# Side-chain replacements in a minibinder against a plasmid stabilization system protein

The target was a plasmid stabilization system protein from Pasteurellaceae.

Target sequence: MVPEMPPKKYVVSPQAHTNLENIFLNVAFYTCSYQSSEKLFDELFGTFELLALFPTMGIKGNLNGTREFYKRGYRIVYEVQDEYVIILAVLHCKQNIHKE

Starting binder: SERRREFFRAAREATRDMPPEERLRLLARIYLLYYYLQGGQSLADLIRAARRSGDRIVLAFLLALQGGRPPSEALRIAAQ

In silico complex, binder last:
């Protein structure tokens, strides 16, 4: 237990904002369900909170200072700062996995 | 949480008379704003972005929040 250290916060960049808006639109359009987009957002933003708590949870990217974490077919690119984590992009993986 | 679910429900109710495609685009932006504010993003920066984009409904929502209105009331004001 680490009672004295507050968790870092996260910030969403303009690029990641555009990515998330498009993801919401696409999911709601294809599923005809706002609830599906809401559930996905809960998962994605919950993941952002976890990345703020555990910044090394993702793998290091090749770009200077970036890290990546994969969630439900989305690649979350982020950067660790002293006071917060910046969500730089949320990208659908090029290779959709249809294993079912 | 219950607050998030009630806020999203209020947003869907406040926009129910909008054309479906327009409503979906607005809901996406409103939902994102809710998460951004919970994550500590600056209200001033969000207002600046809304002014730049010309999004009158989002701007009205953010200005009502800046004026001290609770989120569900700010949504009702913006949706009028």
């Amino acid at each position: 237990m680490v009672p004295e250290m507050p968790p870092k916060k996260y910030v969403v960049s303009p690029q990641a904002h555009t990515n998330l808006e498009n993801i919401f639109l696409n999911v709601a359009f294809y599923t005809c369900s706002y609830q599906s987009s809401e559930k996905l957002f809960d998962e994605l933003f919950g993941t952002f909170e976890l990345l703020a708590l555990f910044p090394t949870m993702g793998i290091k990217g090749n770009l200077n200072g970036t890290r990546e974490f994969y969630k439900r077919g989305y690649r979350i690119v982020y950067e660790v700062q002293d006071e917060y984590v910046i969500i730089l992009a949320v990208l659908h993986c090029k290779q959709n996995i249809h294993k079912e | 949480s219950e607050r998030r679910r009630e806020f999203f429900r209020a947003a869907r109710e406040a926009t129910r008379d909008m054309p479906p495609e327009e409503r979906l685009r607005l809901l996406a932006r409103i939902y994102l704003l809710y998460y951004y504010l919970q994550g500590g993003q600056s209200l001033a920066d969000l207002i600046r972005a809304a002014r730049r984009s010309g999004d009158r409904i989002v701007l009205a929502f953010l200005l009502a929040l800046q004026g001290g209105r609770p989120p569900s009331e700010a949504l009702r004001i913006a949706a009028q």

Every structure here was computed, and each verdict on binding is a prediction from a modelled interface, not a measurement.

## The loop and the second helix

The first mutant, p.Gln41Met, changed a binder loop residue that lay against target Val11. The predicted effect was neutral, so the starting design remained the reference. Methionine made no lasting contact, which suggests that touching Val11 contributed little.

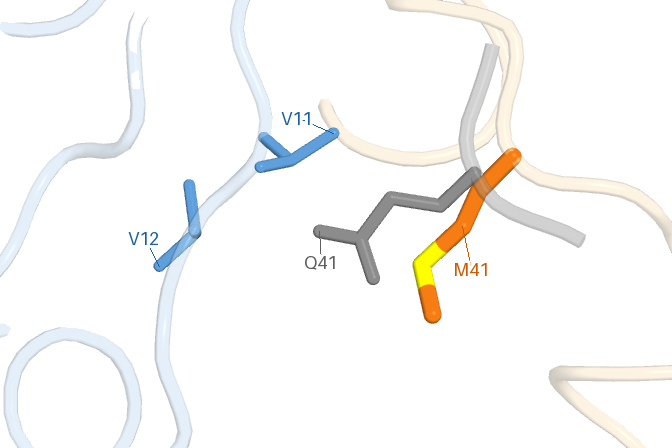
p.Gln41Met near target Val11 and Val12, with the old side chain gray, the new one orange and target residues blue. Each close-up shows one of several predicted models, with close polar atoms joined by dashes; some don't hold up in repeat predictions, and the text doesn't count them.

The replacement p.Ala28Arg enlarged a residue of the binder's second helix that rested on target Phe24. This was a far poorer predicted binder, with no reliable placement on the target. A long, charged side chain probably could not fit where a methyl group had met the ring.

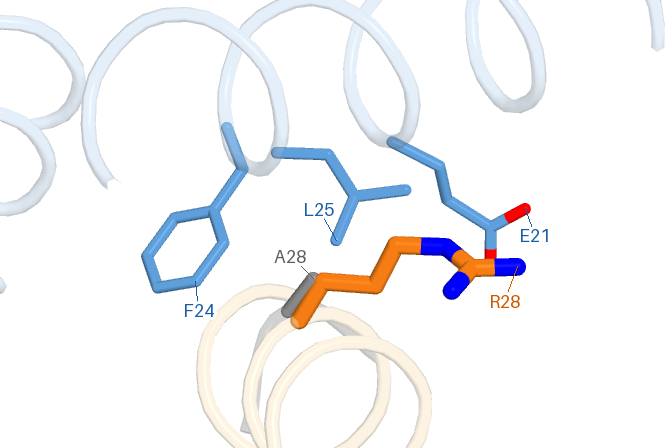
p.Ala28Arg with target Glu21, Phe24 and Leu25.

Further along that helix, p.Tyr35Ser removed a ring that pressed against target Phe41 and Phe45 and hydrogen-bonded to target Asp42. It was expected to hurt badly, and the docking became uncertain. Serine has a hydroxyl but presumably could neither reach as far nor cover the two phenylalanines.

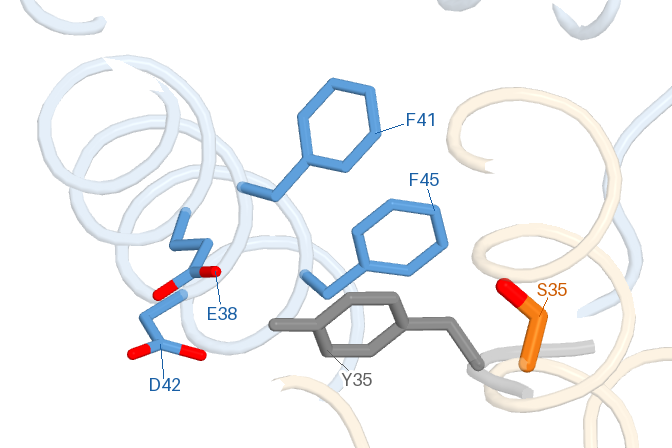
p.Tyr35Ser, laid onto the reference pose, with target Glu38, Phe41, Asp42 and Phe45.

## The acidic patch and its aromatic neighbours

In the binder's first helix, p.Phe8Ser took away a ring lying against target Glu38. Predicted binding was essentially unchanged, and the reference stayed. Serine only grazed Glu38, so the ring had apparently gained little from its acidic neighbour.

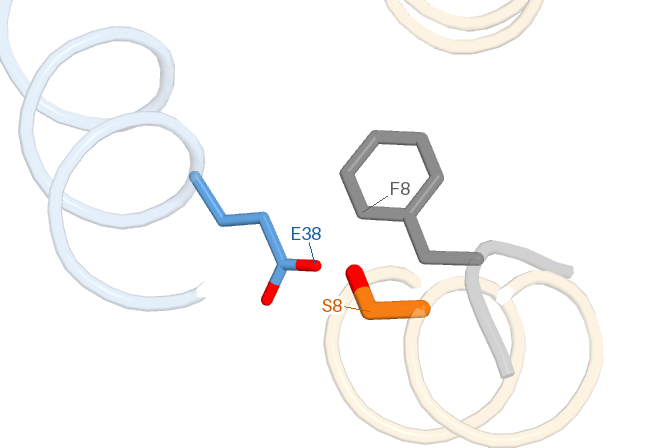
p.Phe8Ser with target Glu38.

The double mutant p.Leu32Ile/p.Tyr35Phe reshaped a leucine that touched target His17, Leu20, Glu21, Phe41 and Phe45, and removed the tyrosine hydroxyl bonded to target Asp42. It was a better predicted binder and became the reference. Ile32 kept those neighbours except His17. Phe35 lay against target Phe41, Asp42 and Phe45, with a backbone hydrogen bond to target Tyr10, while binder Arg12 picked up target Gln35. Both new side chains plausibly suited this largely hydrophobic surface, but neither was tested alone.

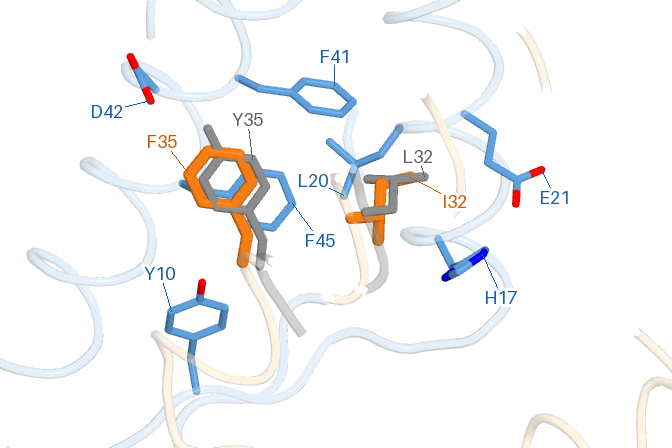
p.Leu32Ile/p.Tyr35Phe with target Tyr10, His17, Leu20, Glu21, Phe41, Asp42 and Phe45.

Next, p.Phe8Arg put a positive charge in place of the ring beside target Glu38. The predicted effect was positive, and this mutant took over as the reference. Arg8 stayed against Glu38 and formed a salt bridge with target Asp42. Elsewhere, binder Arg23 hydrogen-bonded to target Tyr34 and binder Arg29 formed a salt bridge with target Glu21, although Arg12 let go of Gln35. Arginine probably complemented the acidic patch in a way that phenylalanine and serine could not.

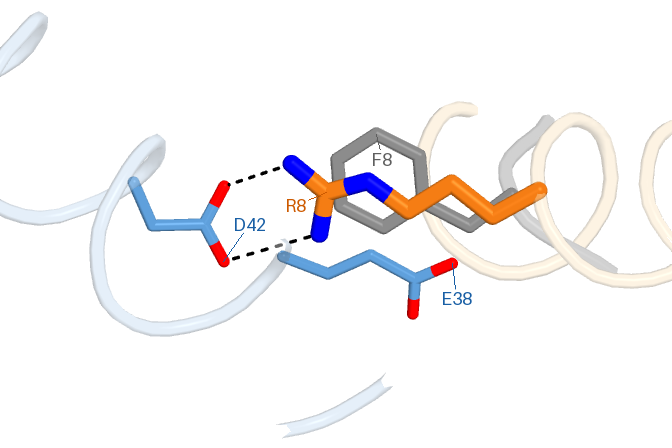
p.Phe8Arg with target Glu38 and Asp42.

## The loop and the charged contacts

The replacement p.Gln41Leu altered the binder's loop glutamine, which by then had no persistent target contact. The predicted effect was strongly negative. Leucine made no stable contact either, and binder Tyr36 lost touch with target Phe45. Since methionine had been tolerated in the starting design, the contacts offer no clear explanation.

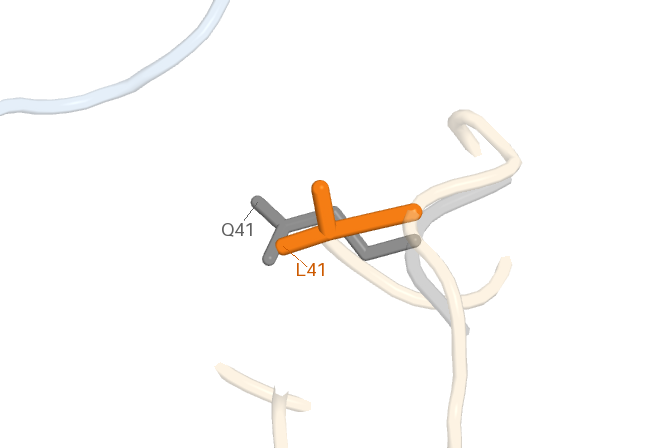
p.Gln41Leu, with no target residue close enough to be drawn.

With p.Arg8Lys, a different cation replaced the binder arginine that touched target Glu38 and paired with Asp42. This was a much poorer predicted binder. Lysine kept both contacts, but the links from binder Arg23 to target Tyr34 and from binder Arg29 to target Glu21 disappeared. Charge alone seemed insufficient, and arginine's broader, longer-reaching head may have helped seat the whole binder.

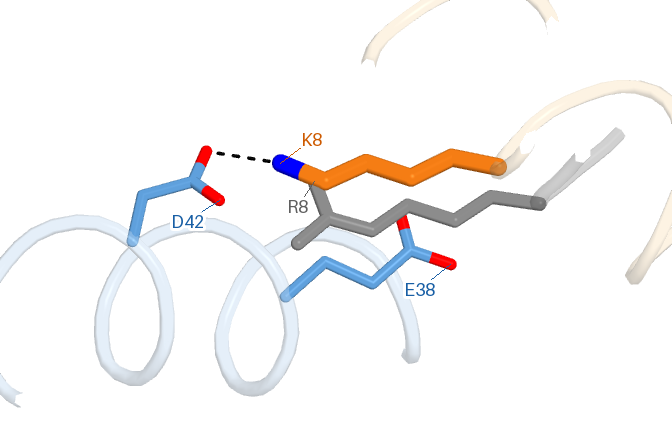
p.Arg8Lys with target Glu38 and Asp42.

## The face along target Phe24 and Phe45

The mutant p.Arg29Tyr/p.Phe35Arg changed both the binder's partner for target Glu21 and the ring resting on target Phe41 and Phe45. Together these were expected to hurt severely, and no dependable pose emerged. Losing a salt bridge or putting a charge against aromatic rings could each have been responsible.

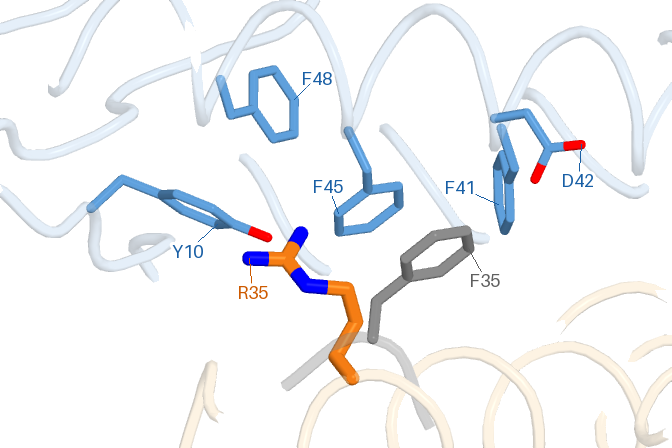
p.Phe35Arg, laid onto the reference pose, with target Tyr10, Phe41, Asp42, Phe45 and Phe48.

In p.Ala28Glu/p.Phe35Trp, the binder's alanine against target Phe24 became acidic, and its ring against Phe41 and Phe45 grew larger. The predicted effect was sharply negative, and the binder's position was again unresolved. Glutamate may have crowded Phe24, as arginine seemingly had, so tryptophan could not be judged separately.

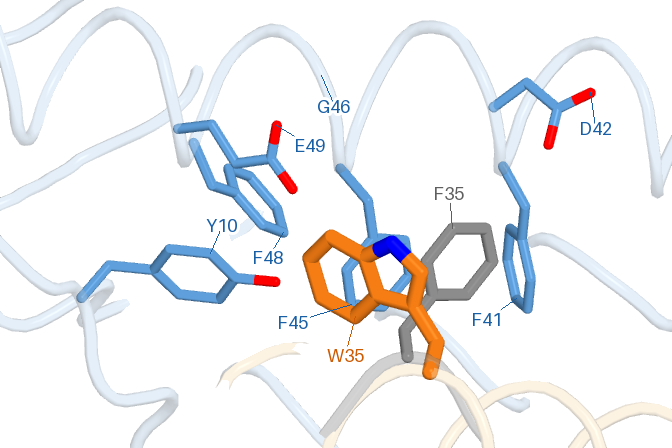
p.Phe35Trp, laid onto the reference pose, with target Tyr10, Phe41, Asp42, Phe45, Gly46, Phe48 and Glu49.

## Around target Leu25 and Tyr34

The pair p.Arg25Met/p.Leu27Val changed a binder arginine touching target Leu25 and a leucine touching target Phe24 and Tyr34. The result was a far poorer predicted binder. Both new residues kept those partners, yet the salt bridges from binder Arg8 to target Asp42 and from binder Arg12 to target Glu38 vanished, as did Arg23's hydrogen bond. Either replacement might have shifted how the helices sat.

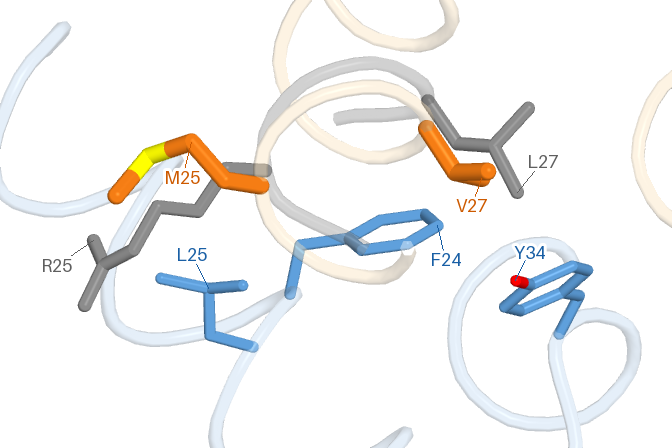
p.Arg25Met/p.Leu27Val with target Phe24, Leu25 and Tyr34.

The mutant p.Arg8Lys/p.Arg25Lys exchanged two binder arginines, one at target Glu38 and Asp42, the other at Leu25. It was expected to hurt considerably. The lysines preserved the local contacts, but binder Arg23 lost its hydrogen bond and Arg29 its salt bridge. Lys8 alone had done much the same, so little could be inferred about Lys25.

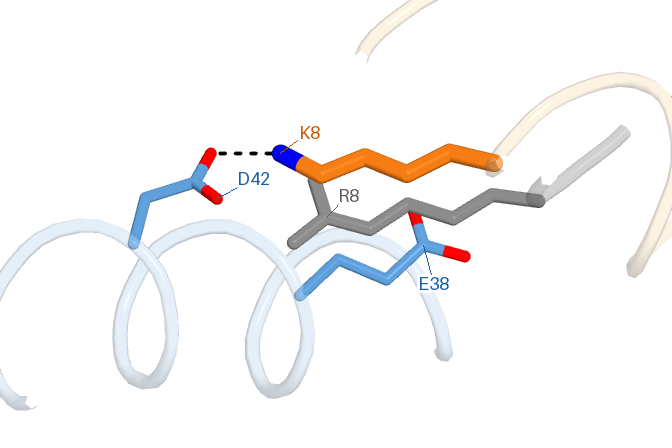
p.Arg8Lys, from the double mutant, with target Glu38 and Asp42.

The replacement p.Leu24Ala shortened a binder side chain that touched target Leu25, Ala28 and Tyr34. It was expected to help, and the mutant became the new reference. Alanine touched only Leu25. Binder Arg12 regained target Gln35, while Arg23 lost its hydrogen bond to Tyr34, showing that bond to be dispensable in the predictions. The contacts do not explain the gain, though less bulk may have let the helix settle more comfortably.

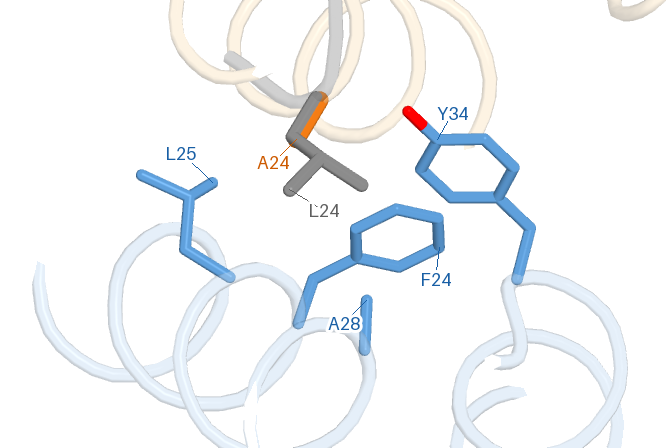
p.Leu24Ala with target Phe24, Leu25, Ala28 and Tyr34.

One turn along, p.Leu27Gln put a polar side chain where the binder's leucine met target Phe24 and Tyr34. The predicted effect was negative and large. Glutamine hydrogen-bonded to Tyr34 but left Phe24. Binder Arg8 switched its salt bridge from target Asp42 to Glu38, and Arg12 lost Tyr34 and Gln35. Binder Arg25 and Ala28 gained contacts with target Asn22 and Leu25, respectively, but these apparently could not make up for the lost hydrophobic fit.

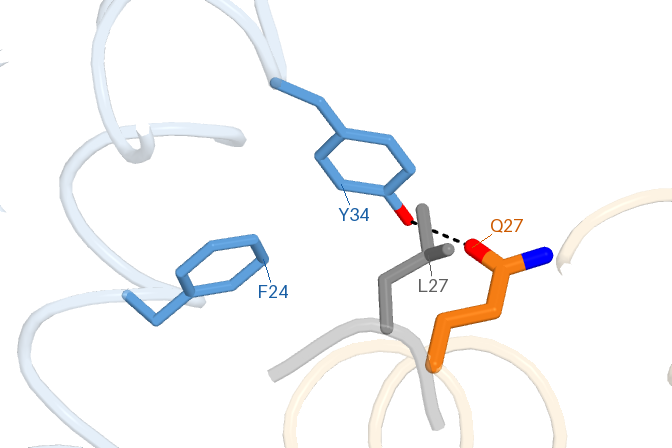
p.Leu27Gln with target Phe24 and Tyr34.

## Along the second helix

The mutant p.Ala28Asp/p.Tyr36Ser changed the binder's alanine against target Phe24 and a tyrosine that touched target Val12, His17 and Phe45 and hydrogen-bonded to His17. It was a much poorer predicted binder and could not be docked with confidence. Either a carboxylate against Phe24 or the missing ring might account for this.

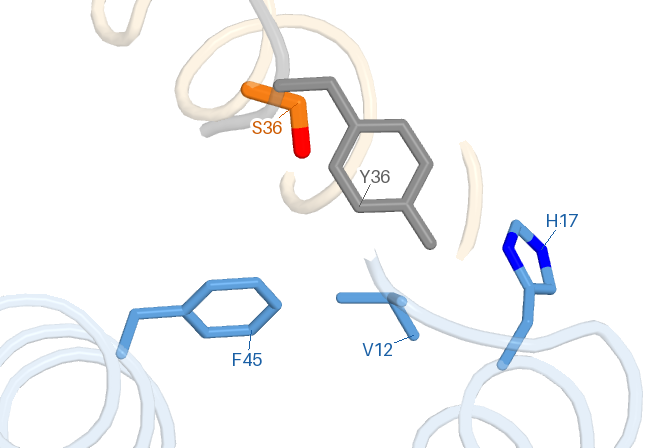
p.Tyr36Ser, laid onto the reference pose, with target Val12, His17 and Phe45.

The replacement p.Leu37Val concerned a binder residue with no lasting target contact. It was expected to hurt greatly. Valine also stayed clear of the target, but binder Arg29 lost target Glu21 and binder Arg12 lost target Tyr34, while the binder's own Glu21 and Ala24 met target Phe29. Valine favors helices less than leucine does and may have disturbed the fold.

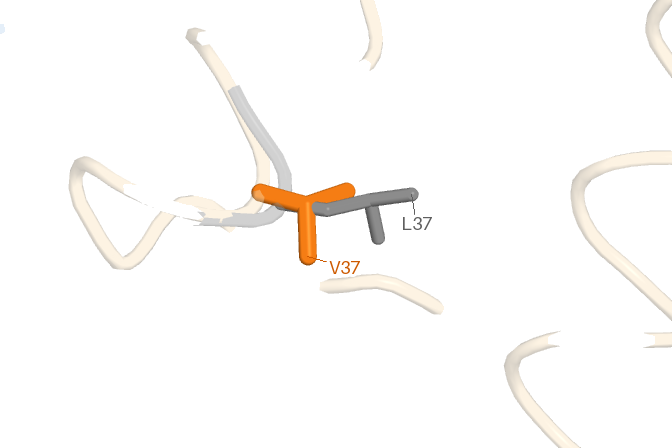
p.Leu37Val, with no target residue close enough to be drawn.

Another binder leucine without a steady target partner was replaced in p.Leu26Ser. The predicted effect was strongly negative. Serine gained no contact, and binder Arg12 came away from target Tyr34 and Gln35. The leucine may have supported the binder's own packing, although these contacts cannot establish that.

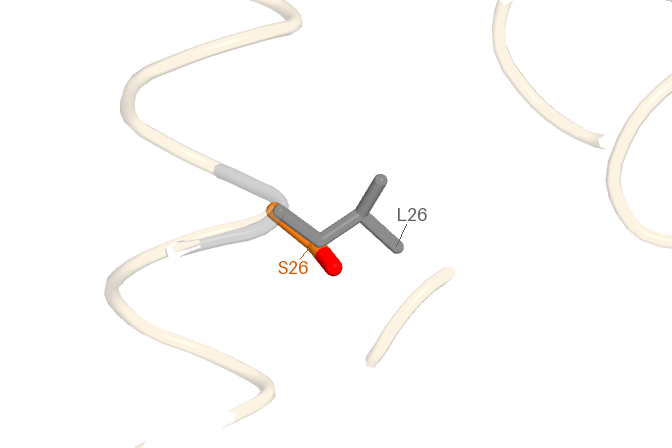
p.Leu26Ser, with no target residue close enough to be drawn.

## What the predictions favor

The best design was p.Phe8Arg/p.Leu24Ala/p.Leu32Ile/p.Tyr35Phe, a far better predicted binder than the start, with a confidently modelled interface.

Final binder: SERRREFRRAAREATRDMPPEERARLLARIYILYFYLQGGQSLADLIRAARRSGDRIVLAFLLALQGGRPPSEALRIAAQ

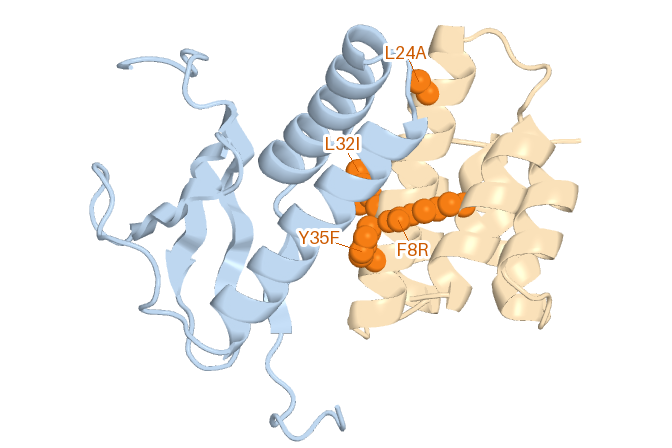
The final complex, with the target pale blue, the binder pale orange and side chains differing from the start as orange spheres.

The predictions favored a hydrophobic second helix covering the target's aromatic residues. Binder Leu27 and the small Ala28 met Phe24, while Ile32 and the rings of Tyr31, Phe35 and Tyr36 covered the stretch through Phe41 and Phe45. Tyr31 and Tyr36 also hydrogen-bonded to target Glu38 and His17, respectively. At binder position 24, alanine was preferred to leucine.

Around this core, the predictions favored arginines facing the target's acids: binder Arg4 and Arg8 at Asp42, Arg12 at Glu38, and Arg29 at Glu21. Of these, only position 8 was varied alone, and there lysine was no substitute.

They disfavored charged residues at binder position 28, glutamine at 27, serine at 35 and leucine at 41. They also argued against trimming binder Leu26 or Leu37, even though neither steadily touched the target.